Researcher: The starting design is an antibody Fv against 50S ribosomal protein L22 from Candidate Phyla bacteria, with each chain numbered sequentially.

Target: MESFAYQKYLRISSKKLVRLVSPLRGTSVEEALAAMQQLPSPHTNLVAKAIKSAYANLKVKKEEDISEKDAIIKSVIVEQSFRLKRLNPRARGRRDIIHRRFSHLKCVVTDEVSSNR

Starting design: VH: DVQLQESGPSLVKPSQTLSLTCSVTGDSISGHLWSWIRKFPGNRLEYMGFVFNEGMTYYNPSLKSRISITRDTSKNQYYLDLNSVTTEDTATYYCANGLLSYWGQGTLVTVSA VL: DIVLTQSPATLSVTPGNSVSLSCRASQSIRNYLHWYQQKSHESPRLLIKYATTLVSGIPSRFSGSGSGTDFTLSINSVETEDFGMYFCQQAYSWPATFGGGTKLEIK

How does it sit?

Modeller: The structures and binding changes here are all computed, never measured. Heavy-chain H32 and L33 meet the target's helical E31, while CDR-H2 covers target S22 to L24 and reaches the loop residues L39 and P40. Light-chain Y32 and Y92 meet target Q37, and light-chain K49 forms a salt bridge with target E30.

Researcher: Does heavy-chain L33W with light-chain W94F strengthen the hold on the target?

Modeller: Yes, predicted binding is far stronger, and this becomes the parent. In CDR-H1, W33 gives up leucine's contacts with target E31 and lies against A34 and A35, whose small side chains plausibly leave room for a broad ring. In CDR-L3, F94 makes a backbone hydrogen bond with target Q38, which tryptophan only grazed. Either substitution could be responsible.

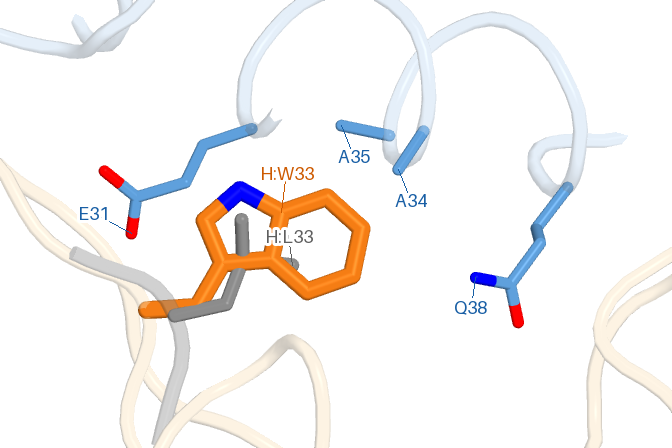
Heavy-chain L33W by target E31, A34, A35 and Q38, with the old side chain gray, the new orange and the target blue. The close-ups each come from a single predicted structure, whose polar contacts are dashed; the discussion ignores those that don't recur across predictions.

Researcher: What's the binding verdict on heavy-chain S28L/L99H?

Modeller: Unfavorable: much weaker predicted binding. S28 in CDR-H1 has no lasting contact, while L99 in CDR-H3 rests against target E30 and E31. The variant cannot be placed reliably, so the cause is unclear.

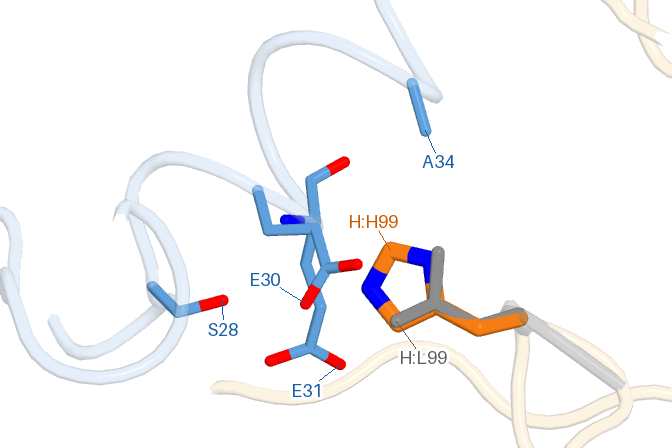
Heavy-chain L99H overlaid on the parent's pose, near target E30, E31 and A34.

Researcher: Judge light-chain Y32D: does binding drop?

Modeller: Yes, it is predicted to drop sharply. This CDR-L1 tyrosine lies against target Q37 and hydrogen-bonds to it, whereas the short aspartate hardly reaches. Light-chain F94 also loses its bond to target Q38.

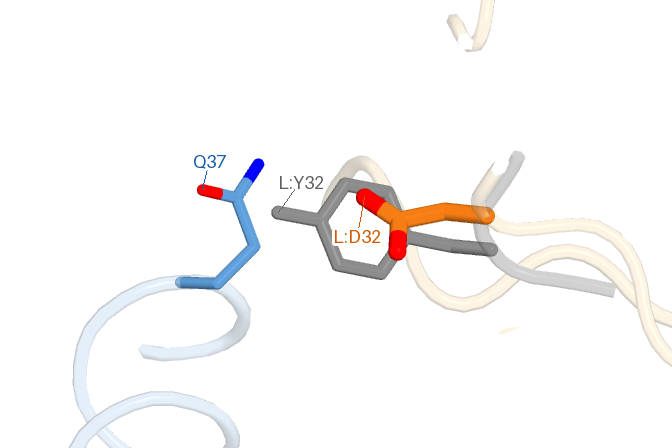
Light-chain Y32D beside target Q37.

Researcher: Is light-chain Y32D/A96S a gain, a loss or neutral?

Modeller: A predicted loss, though milder than with Y32D alone. Aspartate again gives up tyrosine's hold on target Q37. Position 96 in CDR-L3 only brushes target Q38 as either residue, so the contacts don't explain the softer fall.

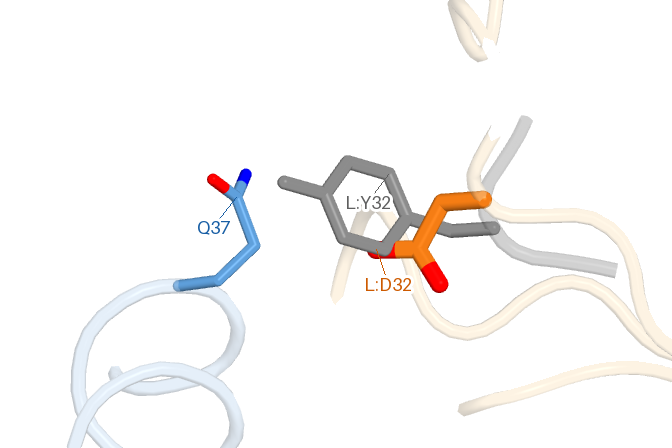
Light-chain Y32D with target Q37.

Researcher: What's the verdict on heavy-chain G31R with light-chain Y32D?

Modeller: Favorable: predicted binding improves, and both substitutions enter the parent. D32 still scarcely meets target Q37. In CDR-H1, where glycine skimmed the target's R25 loop, arginine puts a like charge near R25, which should repel. However, neighboring H32 gains a backbone hydrogen bond with target P23 and contact with T27, although CDR-H2 loses bonds to S22 and P23. Since Y32D alone loses, R31 appears to make the difference, perhaps by resettling the loops.

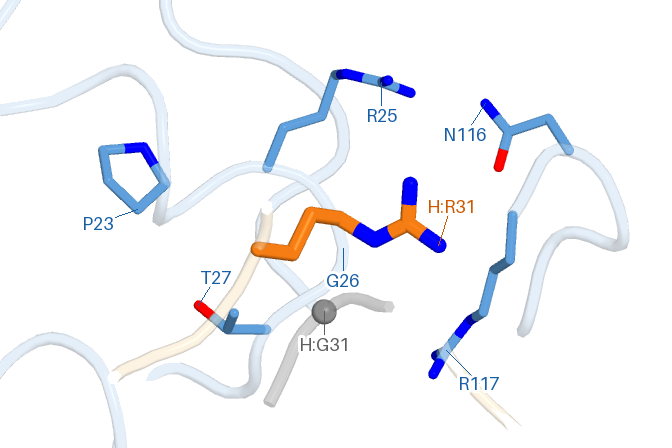
Heavy-chain G31R near target P23, R25, G26 and T27.

Researcher: Rank heavy-chain F52L/M56I against the parent: which binds more strongly?

Modeller: The parent, by a wide predicted margin. In CDR-H2, F52 now fills a hydrophobic patch of target L20, P23, L24, A35, M36 and L39, of which leucine keeps only P23. I56 also loses methionine's packing against target R19 and L39. Lost nonpolar contact is the likely cost.

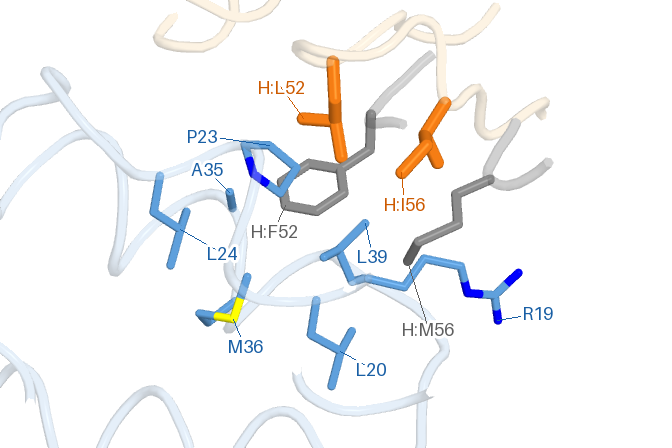
Heavy-chain F52L/M56I among target R19, L20, P23, L24 and L39.

Researcher: Does heavy-chain N53L with light-chain Y92S tighten binding?

Modeller: No, it is predicted to be far weaker. N53 in CDR-H2 hydrogen-bonds to target S22 and the R19 backbone, which leucine's side chain cannot do, leaving only contact with P23. In CDR-L3, position 92 loses its backbone bond to target Q37. Both losses may matter.

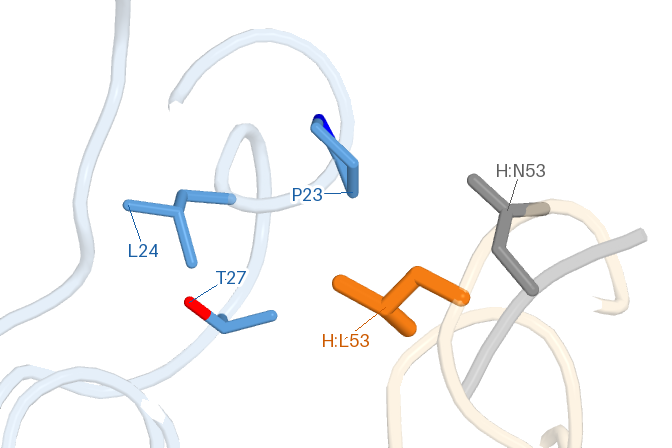
Heavy-chain N53L near target P23, L24 and T27, with the parent overlaid on the new pose.

Researcher: How does heavy-chain F52L/N53S fare?

Modeller: Unfavorably, with much weaker modelled binding. L52 retains only target L39 from the hydrophobic patch. S53 still touches target P23 but, though polar, is perhaps too short for asparagine's hydrogen bonds.

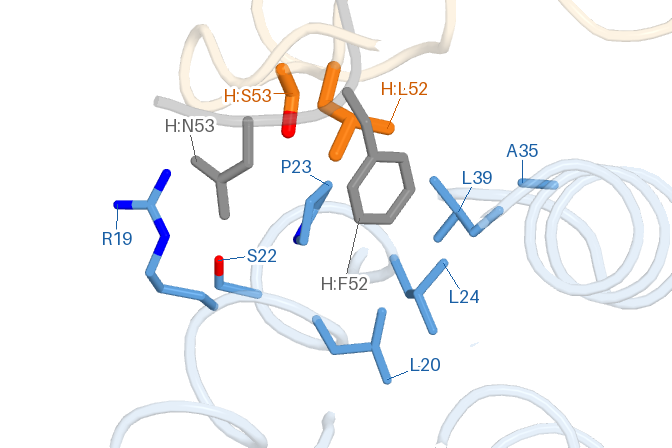
Heavy-chain F52L/N53S by target R19, S22, P23 and L39.

Researcher: Does binding drop with heavy-chain F52R/M56V?

Modeller: Yes, steeply in the prediction. No dependable pose emerges, but replacing the ring with a charge in a hydrophobic patch is a plausible cause.

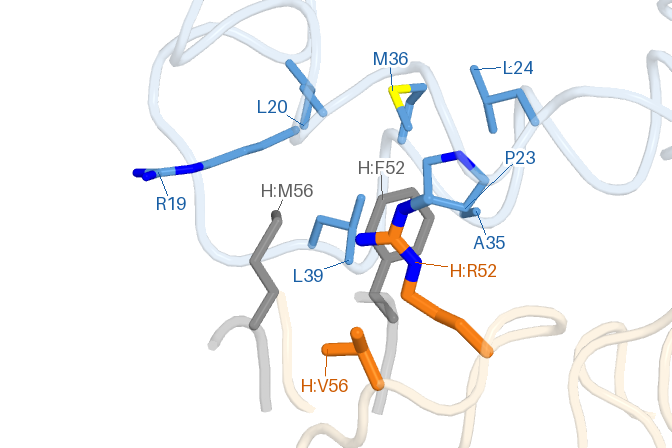
Heavy-chain F52R/M56V with target R19, L20, P23, L24 and L39.

Researcher: Gain, loss or neutral for heavy-chain R31Y/F52T?

Modeller: A large predicted loss, with the placement uncertain. Tyrosine removes the like charge near target R25, but small, polar threonine probably cannot cover the patch that F52 fills.

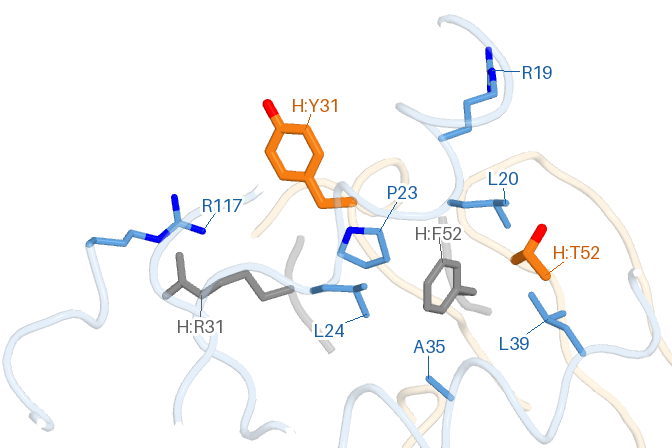
Heavy-chain R31Y/F52T with target L20, P23, L24, A35 and L39.

Researcher: And the verdict on heavy-chain R31G/H32N?

Modeller: Unfavorable, with far weaker predicted binding and no trustworthy pose. This removes the arginine along with the histidine that contacts target P23 and T27 and hydrogen-bonds to E31. Their effects cannot be separated.

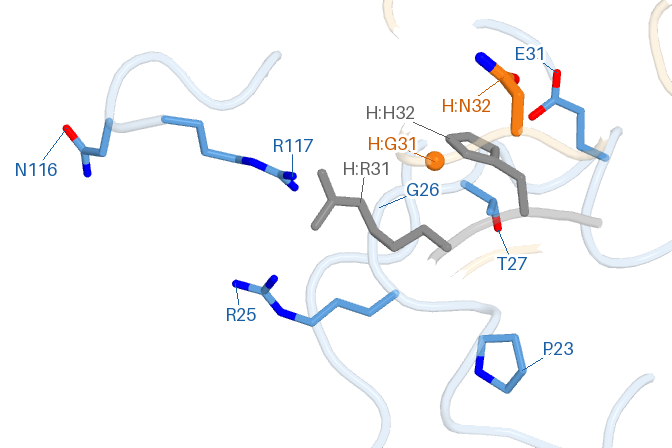
Heavy-chain R31G/H32N with target P23, R25, T27 and E31.

Researcher: Which binds more strongly, heavy-chain Y58V or the parent?

Modeller: Neither; they look equivalent in the prediction, so the parent stays. This CDR-H2 tyrosine leans against target L39 and P40, and valine keeps only P40. The ring seems dispensable.

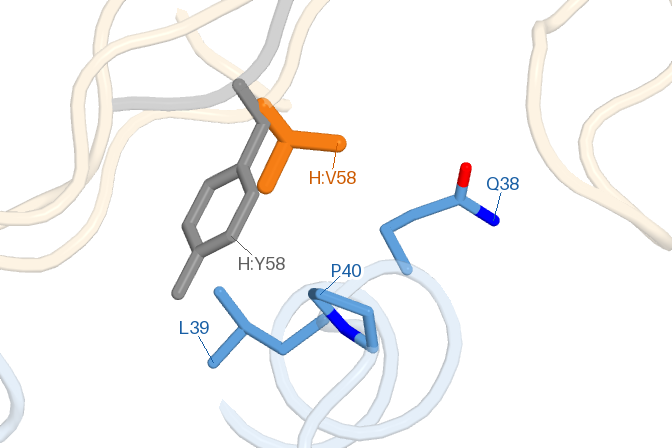
Heavy-chain Y58V by target Q38, L39 and P40.

Researcher: Does light-chain F94Y/A96L strengthen binding?

Modeller: No, predicted binding is much weaker. In this parent, both positions only graze target Q38. Larger side chains might crowd the site, but without a reliable pose that is a guess.

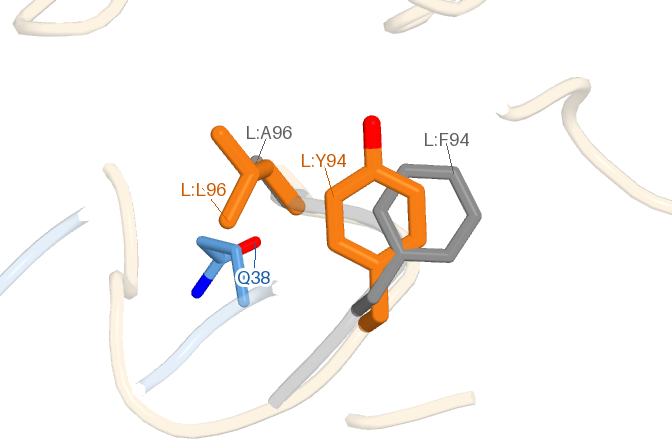
Light-chain F94Y/A96L overlaid on the parent's pose, beside target Q38.

Researcher: What's the binding verdict on heavy-chain Y58R?

Modeller: Favorable: stronger predicted binding, making this the parent. Arginine gives up target L39, keeps P40 and hydrogen-bonds to the Q38 backbone. Light-chain A91 also gains a backbone bond to target Q37. Since valine changes little, a long hydrogen-bond donor seems to be what helps.

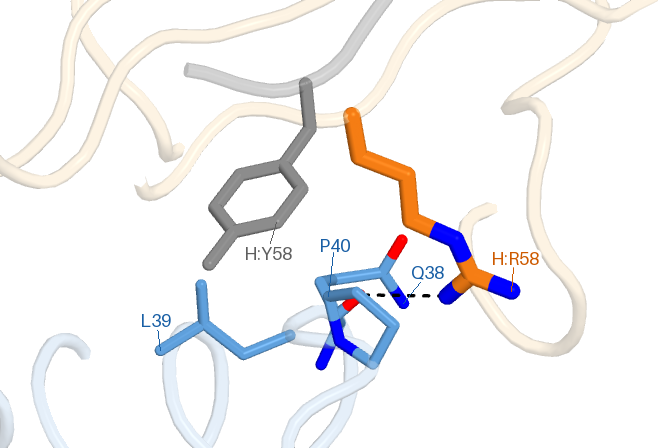
Heavy-chain Y58R by target Q38, L39 and P40.

Researcher: Judge heavy-chain M56V: does binding drop?

Modeller: No, it is predicted to hold steady, and the parent keeps methionine. Valine retains target R19 and loses L20, apparently at little cost. That points to position 52 as the likelier culprit in the earlier pairs with position 56.

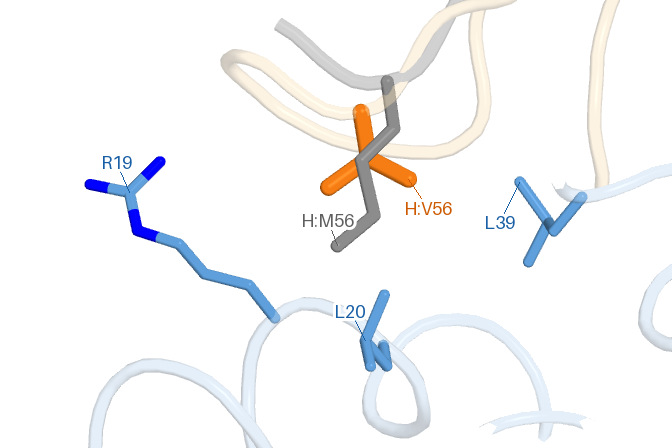
Heavy-chain M56V near target R19, L20 and L39.

Researcher: How would you label heavy-chain N53Q with light-chain F94H?

Modeller: Neutral in the prediction, so neither is kept. Glutamine's amide preserves the hydrogen bonds to target S22 and the R19 backbone, while its packing shifts from P23 to R19. H94, like phenylalanine, only skims target Q38.

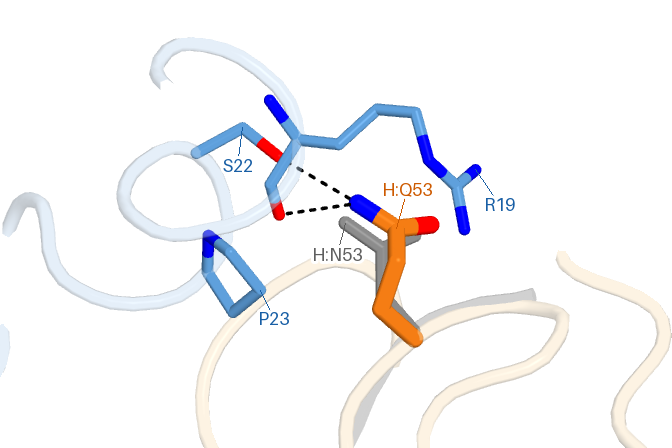
Heavy-chain N53Q by target R19, S22 and P23.

Researcher: What's the verdict on heavy-chain F52I?

Modeller: Unfavorable, with much weaker predicted binding. Isoleucine keeps target P23 and L39 but loses L20, L24, A35 and M36. This step isolates the position and suggests that hydrophobicity is not enough without the ring's breadth.

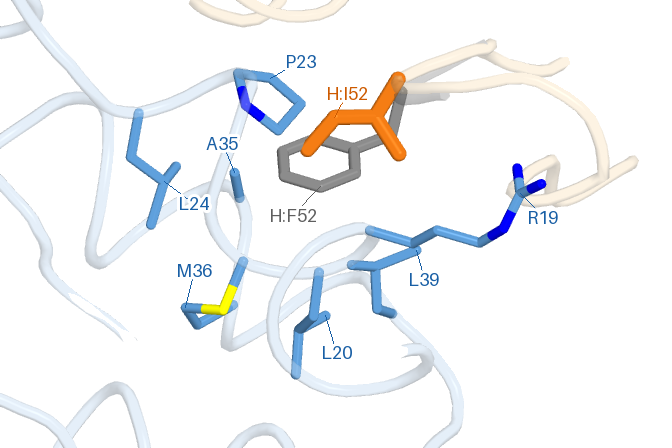
Heavy-chain F52I among target L20, P23, L24, A35, M36 and L39.

Researcher: Rank heavy-chain F52L/R58Q against the parent.

Modeller: The parent is predicted to bind far more strongly. L52 reaches only target P23, and the shorter Q58 keeps P40 but loses the bond to the Q38 backbone. Both probably contribute.

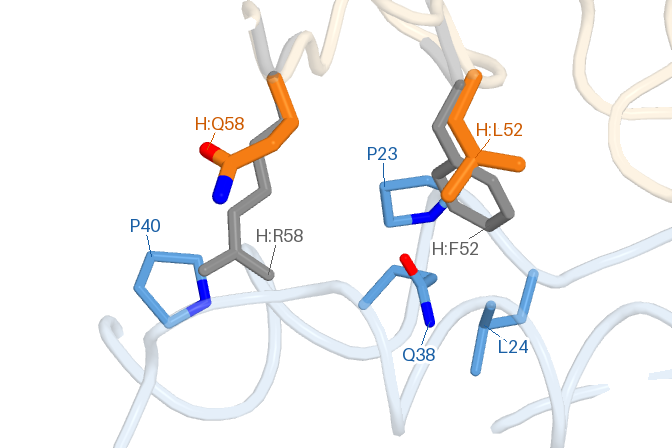
Heavy-chain F52L/R58Q near target P23, L24, Q38 and P40, with the parent overlaid on the new pose.

Researcher: Which design is best overall?

Modeller: The one carrying heavy-chain G31R/L33W/Y58R and light-chain Y32D/W94F. It has a confidently modelled interface and far stronger predicted binding than the start.

Final design: VH: DVQLQESGPSLVKPSQTLSLTCSVTGDSISRHWWSWIRKFPGNRLEYMGFVFNEGMTRYNPSLKSRISITRDTSKNQYYLDLNSVTTEDTATYYCANGLLSYWGQGTLVTVSA VL: DIVLTQSPATLSVTPGNSVSLSCRASQSIRNDLHWYQQKSHESPRLLIKYATTLVSGIPSRFSGSGSGTDFTLSINSVETEDFGMYFCQQAYSFPATFGGGTKLEIK

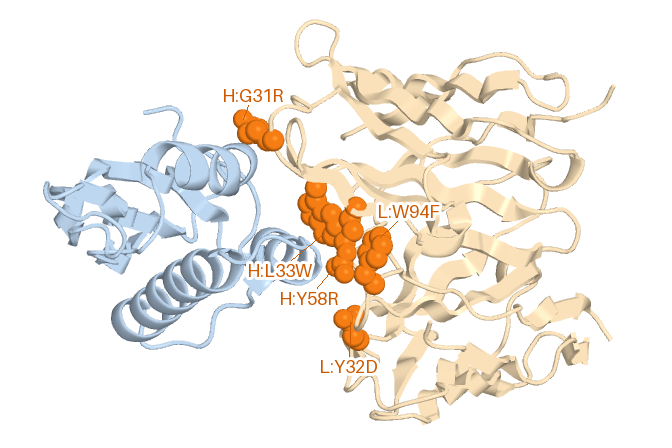
The final complex, with the target pale blue, the binder pale orange and the changed side chains as orange spheres.

Researcher: So what does this target want from a binder?

Modeller: Above all, the predictions favor phenylalanine at heavy-chain 52, filling the hydrophobic patch between the target's helices; every variant with a smaller or charged residue there loses heavily. They also favor heavy-chain R58 reaching the target's Q38 backbone. With less certainty, because these change only in pairs, they favor heavy-chain W33 over target A34 and A35, H32 against target E31, and an amide at heavy-chain 53 for target R19 and S22.

Heavy-chain 56 tolerates valine as well as methionine. Light-chain K49 and Y50 engage target E30, and A91 and Y92 bond to target Q37 through their backbones. The predictions argue against enlarging light-chain 94 and 96 together, and against light-chain D32 unless heavy-chain R31 accompanies it.